Q: How does an antibody grip a site where charges of both signs lie beside aromatic rings? It has to pair the charges while covering the nonpolar surface. The target is a DUF5753 domain-containing protein from Bradyrhizobium, and the binder is an antibody Fv.

Target: MIIECFGGGIVRLGEPLDFRRFKLVLHADAAPGTEAWPGITLLDDRDALVSIDLVPTLAGRPDDAGWDQRYAEMVDKAREHGWIDAERHAIRAHVERMS

Starting design: VH: QVQLQQSGPRLVRPSQTLSLTCAISGDSVSSSNVAWSWIRQSPSRGLEWLGRTILLTKWTNDYAVSVKSRITVNPDTSRNQFTLQLNSVTPEDTALYYCARERYRPNSFPTYVDYWGQGTLVTVSS VL: QSALTQPASVSGSPGQSITISCTGTSSDVGWINYVSWYQQHPDKAPKVLLYEASKRPSGVSSRFSGSKSGNTASLTISGLQAEDQADYHCSSQDDNDRIVFGGGTKLTVL

Predicted starting complex, target first:
Amino acid sequence: MIIECFGGGIVRLGEPLDFRRFKLVLHADAAPGTEAWPGITLLDDRDALVSIDLVPTLAGRPDDAGWDQRYAEMVDKAREHGWIDAERHAIRAHVERMS
Amino acid sequence: QVQLQQSGPRLVRPSQTLSLTCAISGDSVSSSNVAWSWIRQSPSRGLEWLGRTILLTKWTNDYAVSVKSRITVNPDTSRNQFTLQLNSVTPEDTALYYCARERYRPNSFPTYVDYWGQGTLVTVSS
Amino acid sequence: QSALTQPASVSGSPGQSITISCTGTSSDVGWINYVSWYQQHPDKAPKVLLYEASKRPSGVSSRFSGSKSGNTASLTISGLQAEDQADYHCSSQDDNDRIVFGGGTKLTVL
């Protein structure tokens, strides 16, 4: 599952049926030094926090049956592994940059 | 430069416990974003991942279903090493055993193996 | 029985390109994005060539490339050289993050 950040503050959900990988991708038109994406905190150039409640609201979320349950299970697994920031109600993600 | 150096007996009798040790240099067994695993290779089954130990919120183990009832992988932080114990061995456990380092990113499983030990051929025979 | 199927052998001549396939079942959505490839010379430990289907670690030649289509991941070796003669293994992970390997492919350079 990919949190895709574009220029103009646009966020979309890519690979929404992959519950085994959660990362953030900054597309080539994204300018993290001068813009922000609501519900997303860039911790540094390698890591980010993504609001748990943001993800189900993103464009690209499928109408697939059971998606919400599978997303909840993915979040529970991430919590067990220590990848949830409980104070911010957010999921840790690796940041990748598109050229 | 990470190096994985294996040690342990090369001959084990049936029903005994196979024990191998992997010493780590150039990294810490407690490092984040890595896991420590054992993989074996035989002509009949090829490469077979056996299990890992990983430090997340606590030490956590994952084991292959085929060996889950017999396997233990333990970290040793004081000696910067990790071990394999495989109980109740049979001749089918005869294989070349590798220790390995797996890499991962937070909330991005799967892993991949970036360093392998030299391998230890273990024969299970009377 | 392996959940990942590779051809038992492939061959090629120096300078050719060859492709090794790794075919999985359709039961694990996204598994193909996790494929890694390993090269193993005789009497040596495996060495990683690719991870996440197509990413190449530092120090691995650009002659090695990866692709995916449907339920098949592929390793392509361009400009085949004598030292490429080795065994090649694909891997991915099952639903419980356990590593699974393909059966391996012996590459012969003629």

A: Every structure and binding outcome here is computed, not measured. Numbering is sequential along each chain. Binder residues are marked heavy or light, and the rest are the target's.

Q: L to E at heavy position 56 and Y to H at heavy 104: good idea or bad for binding?

A: Bad; predicted binding drops sharply. Heavy L56 originally rests against H81, and heavy Y104 against W83. The variant has no reliable pose, so burying a charge beside H81 is only a possible explanation.

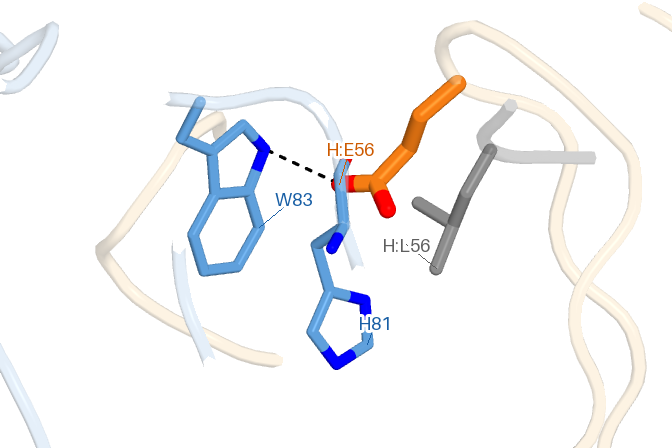
L to E at heavy 56 with H81 and W83, the old side chain gray, the new orange and target residues blue. Here and below, any dashes link polar atoms that lie close in one sampled model; the description keeps to bonds found in a majority of the models.

Q: Is binding worse or better with T to K at heavy 57 and Y to F at heavy 104?

A: Better, the prediction says, and both carry forward. Without its hydroxyl, the heavy 104 ring meets H81 as well as W83, while heavy K57 only grazes E80. This trial cannot divide the credit.

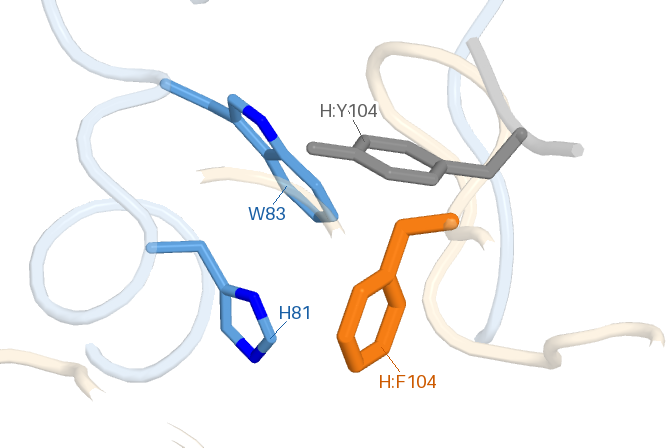
Y to F at heavy 104, with H81 and W83.

Q: Would L to H at heavy 56, F to Y at heavy 109, N to A at light 33 and K to H at light 55 strengthen the grip?

A: No, the modelled grip weakens greatly. Heavy F109, in CDR-H3, nestles among R20, M74, K77, A78, H81 and W83. Tyrosine hydrogen-bonds to the A78 backbone but loses packing on M74 and A78, suggesting a poor fit for the hydroxyl. Light 33 also loses R21, and light 55 its salt bridge to E96.

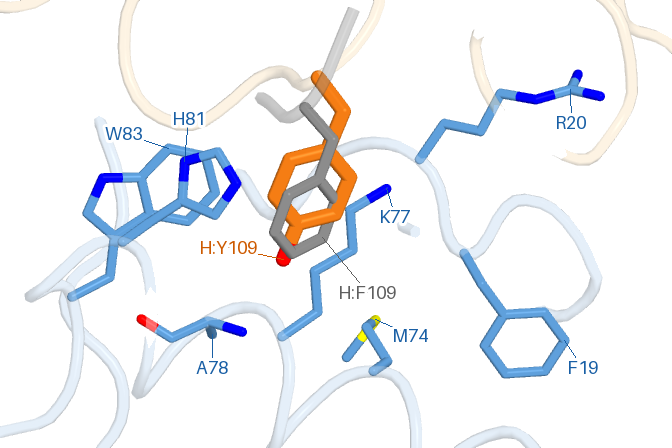
F to Y at heavy 109, with R20, M74, K77, A78, H81 and W83.

Q: Tighter or looser after F to H at heavy 109 and D to K at light 97?

A: Much looser in the prediction, with no dependable pose. Light D97 normally pairs with R20 and K77, so lysine probably meets repulsion. Histidine may also fill the heavy 109 pocket poorly.

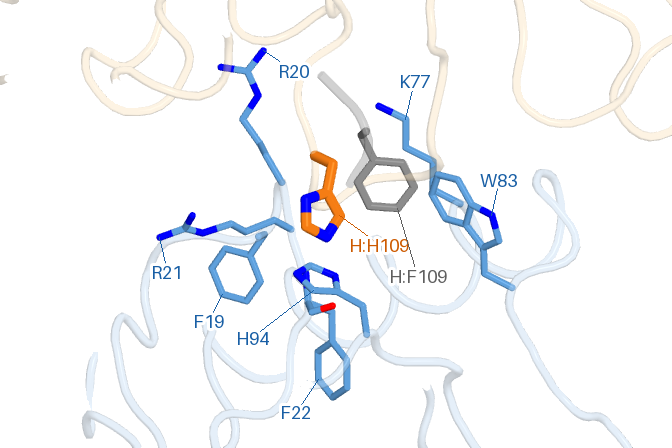
F to H at heavy 109, overlaid on the earlier pose, with R20, K77 and W83.

Q: S to R at heavy 108 and Y to W at light 34: keep or toss?

A: Toss; computed binding is far worse. Heavy S108 sits near R20 and R21, and light Y34 lies against both while hydrogen-bonding to D18. The new geometry is uncertain, but extra bulk and positive charge plausibly clash there.

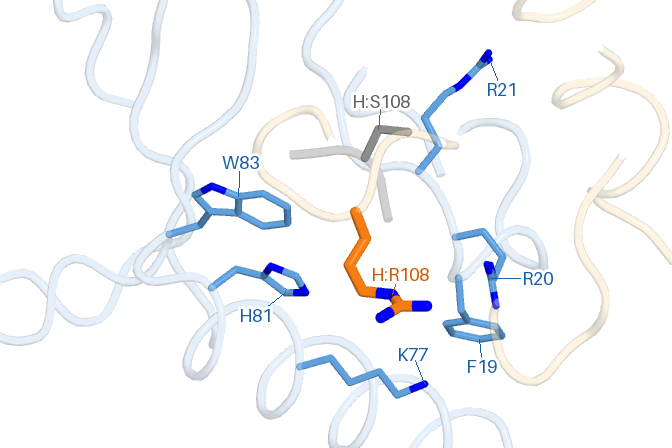
S to R at heavy 108, with R20, R21 and W83.

Q: Is F to Q at heavy 104 a good idea or a bad one?

A: Good; predicted affinity rises greatly, making this the best design so far. Glutamine only brushes H81 and W83, where the ring packed. Elsewhere, heavy P106 gains contact with H94, light N33 hydrogen-bonds to E15, and light Y34 to R21. Local contacts do not explain the gain, though a flexible side chain may let the loops settle better.

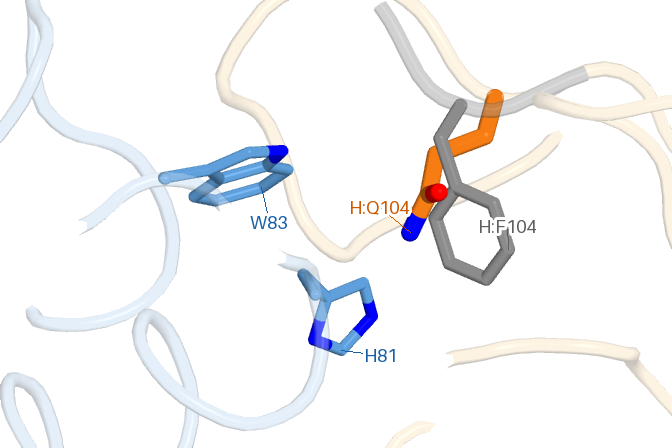
F to Q at heavy 104, with H81 and W83.

Q: Does binding get worse or better with K to T at heavy 57?

A: Most likely neither, by the prediction, so lysine stays. It hydrogen-bonds to the R79 backbone, whereas threonine bonds to the E80 backbone, apparently an even trade for CDR-H2.

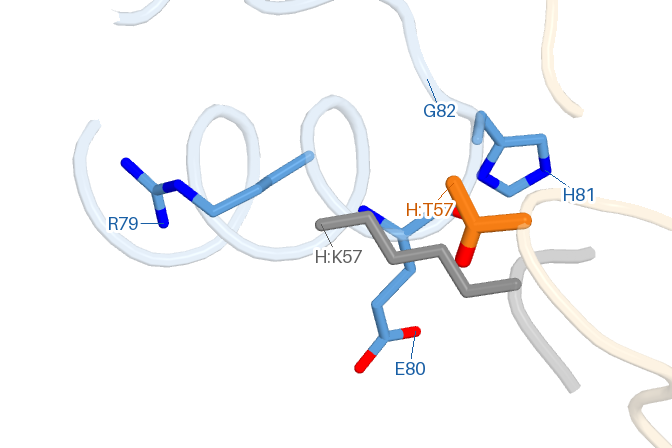
K to T at heavy 57, with R79, E80, H81 and G82.

Q: Would Q to F at heavy 104 with S to T at light 54 strengthen the hold?

A: No, it is expected to weaken greatly. The ring regains H81 and W83, but heavy P106 loses H94 and light Y34 its bond to R21. Light 54 makes no lasting contact either way, which points toward heavy 104.

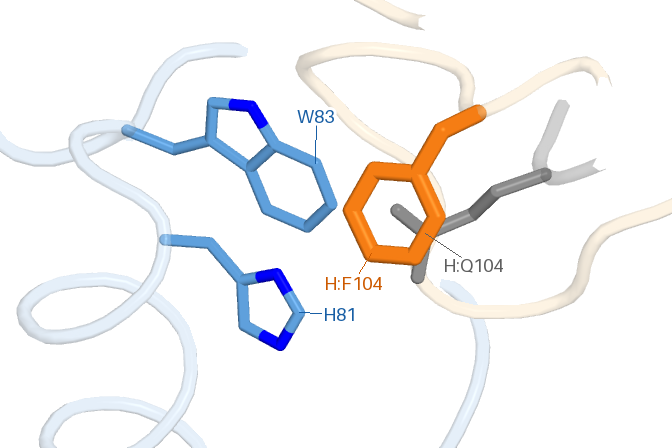
Q to F at heavy 104, with H81 and W83.

Q: Tighter or looser with L to R at heavy 56, K to S at heavy 57, Y to G at light 34 and Q to E at light 93?

A: Far looser, as modelled, and no trustworthy pose emerges. Glycine removes the light Y34 side chain that spans D18, R20 and R21, a likely cost, although any of the four could contribute.

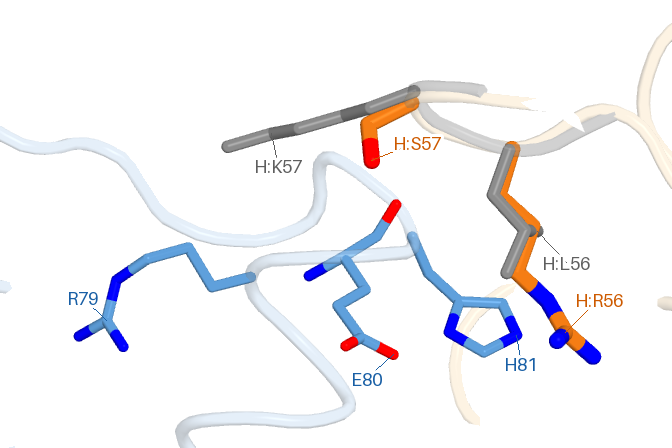
L to R at heavy 56 and K to S at heavy 57, overlaid on the earlier pose, with R79, E80 and H81.

Q: Keep or toss S to T at light 54 with Q to N at light 93?

A: Either; predicted binding is about the same, and neither carries forward. Light 54 still has no stable partner, and light 93 retains its hydrogen bond to R20.

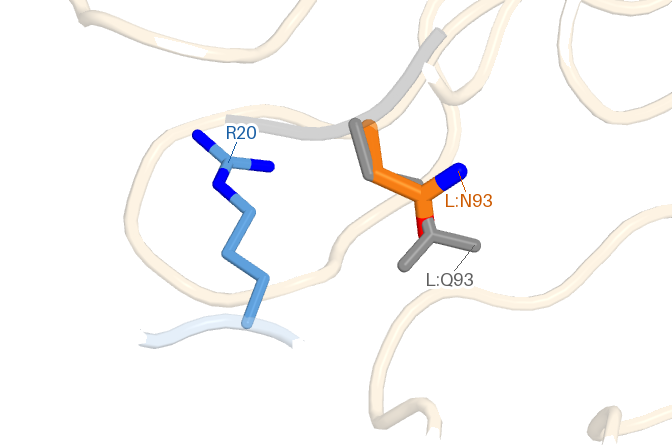
Q to N at light 93, with R20.

Q: And Q to N at light 93 alone, good idea or bad?

A: Neither, really. Computed binding holds steady, and glutamine stays. This CDR-L3 residue bonds to R20 through its backbone, which probably explains why a shorter side chain is tolerated.

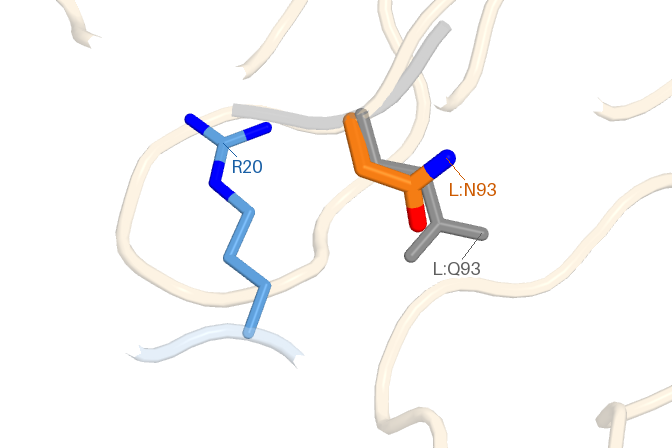
Q to N at light 93, with R20.

Q: Worse or better with L to K at heavy 56, Q to P at heavy 104, P to E at heavy 106 and Y to D at light 34?

A: Far worse, the prediction suggests. Side chains that cover H81, H94 and the D18 to R21 stretch all become charged, and the new proline could distort CDR-H3. Without a credible pose, the cause stays open.

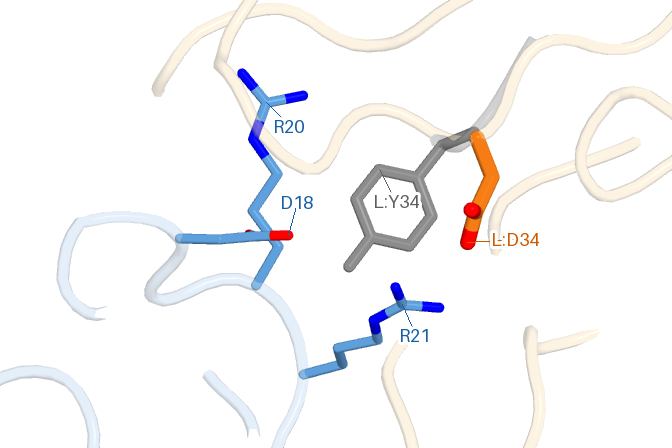
Y to D at light 34, overlaid on the earlier pose, with D18, R20 and R21.

Q: Would S to T at light 54 alone strengthen binding?

A: No, modelled binding stays roughly where it was, and serine remains. Neither residue steadily touches the target. That implicates heavy F104 in the earlier loss when the two came together.

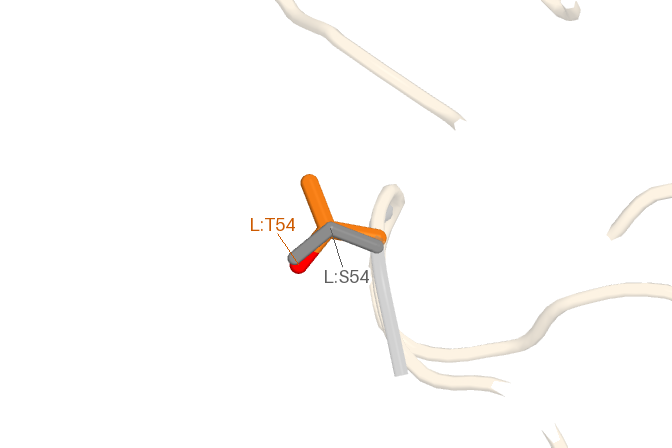
S to T at light 54, with no target residue near enough to draw.

Q: Tighter or looser after K to T at heavy 57, G to Y at light 30, Q to N at light 93 and D to W at light 94?

A: Tighter, as predicted, and all four enter the best design so far. In CDR-L1, light Y30 lies across E15, L17 and D18, where glycine hardly reached D18. Heavy T57 bonds to the E80 backbone, light W94 only skims R20, and light D95 loses its R20 salt bridge. The heavy 57 and light 93 substitutions are neutral alone, so the tyrosine is a plausible source, though no trial isolates it.

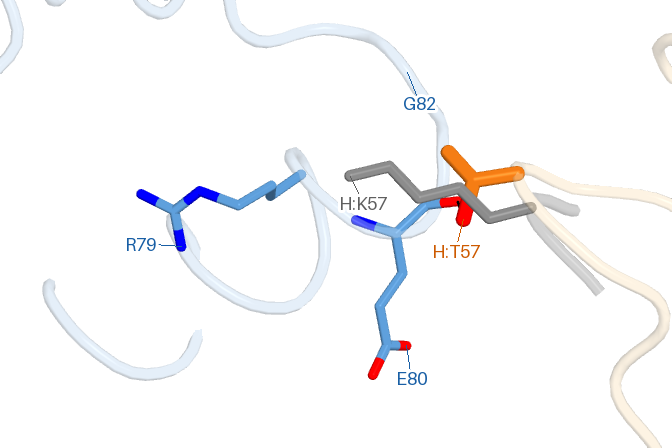
K to T at heavy 57, with R79, E80 and G82.

Q: Y to L at light 34 and D to G at light 97: keep or toss?

A: Toss; expected binding falls steeply, leaving no convincing pose. Leucine cannot make tyrosine's hydrogen bonds to D18 and R21, and glycine cannot form salt bridges with R20 and K77. Either loss could matter.

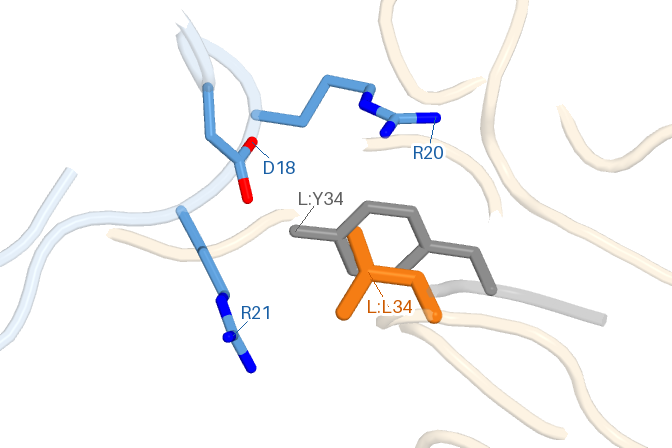
Y to L at light 34, with D18, R20 and R21.

Q: S to G at heavy 108 and N to Q at light 96: good idea or bad?

A: Bad; predicted binding plunges, and the pose is unresolved. Heavy S108 only grazes R20, R21 and W83, as light N96 does K77, so contacts do not explain this. Glycine might make CDR-H3 too flexible.

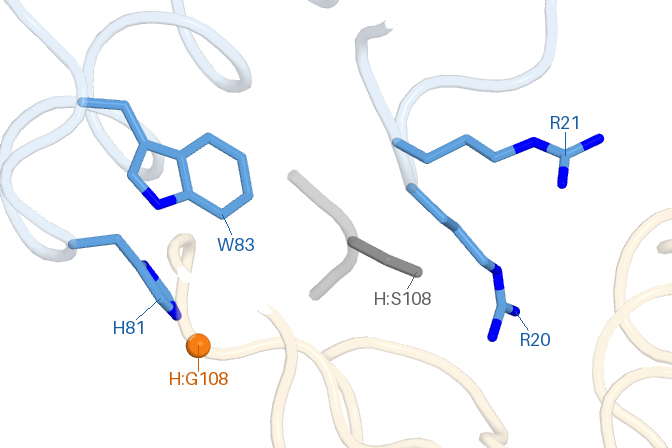
S to G at heavy 108, overlaid on the earlier pose, with R20, R21, H81 and W83.

Q: Is binding worse or better with L to N at heavy 56 and N to R at light 33?

A: Much worse, by the computation. Heavy N56 trades packing on H81 for a bond to its backbone. Light R33 replaces a hydrogen bond to D18 with salt bridges to E15 and D18, but approaches R21. Repulsion or lost packing may outweigh the new pairs.

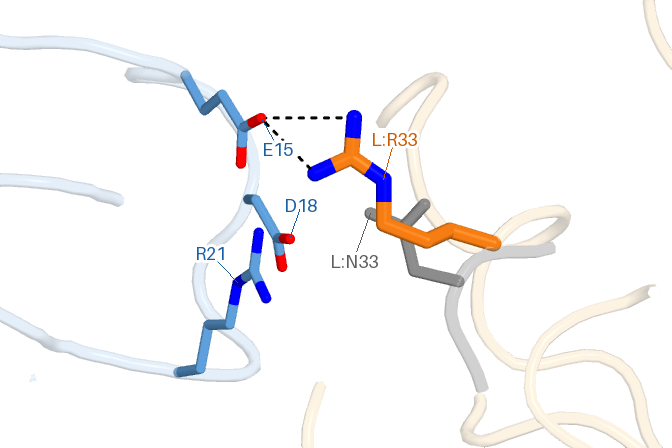
N to R at light 33, with E15, D18 and R21.

Q: Which design comes out best overall?

A: The one with heavy Q104 and light Y30, N93 and W94, with heavy 57 back at threonine. It is predicted to bind far better than the start, with a confidently modelled interface.

Final design: VH: QVQLQQSGPRLVRPSQTLSLTCAISGDSVSSSNVAWSWIRQSPSRGLEWLGRTILLTKWTNDYAVSVKSRITVNPDTSRNQFTLQLNSVTPEDTALYYCARERQRPNSFPTYVDYWGQGTLVTVSS VL: QSALTQPASVSGSPGQSITISCTGTSSDVYWINYVSWYQQHPDKAPKVLLYEASKRPSGVSSRFSGSKSGNTASLTISGLQAEDQADYHCSSNWDNDRIVFGGGTKLTVL

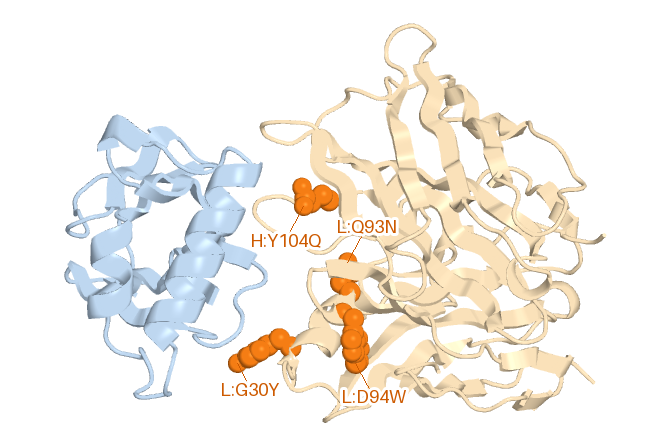
The final complex, target pale blue and binder pale orange, with side chains that differ from the start as orange spheres.

Q: What does this target want from a binder?

A: The predictions favor a nonpolar ring at heavy 109, between R20 and the helix bearing M74 and A78, with heavy N107 and F109 pairing backbones with F22 and R20. They favor leucine at heavy 56 against H81 and, most clearly, glutamine over phenylalanine at heavy 104. In the light chain, they favor tyrosines at 30 and 34 over the E15 to R21 stretch, and aspartate at 97 for R20 and K77.

They lean against polar residues at heavy 56 or 109, positive charge near R20 and R21, and replacing heavy S108 or light Y34, though those cautions all rest on combined substitutions.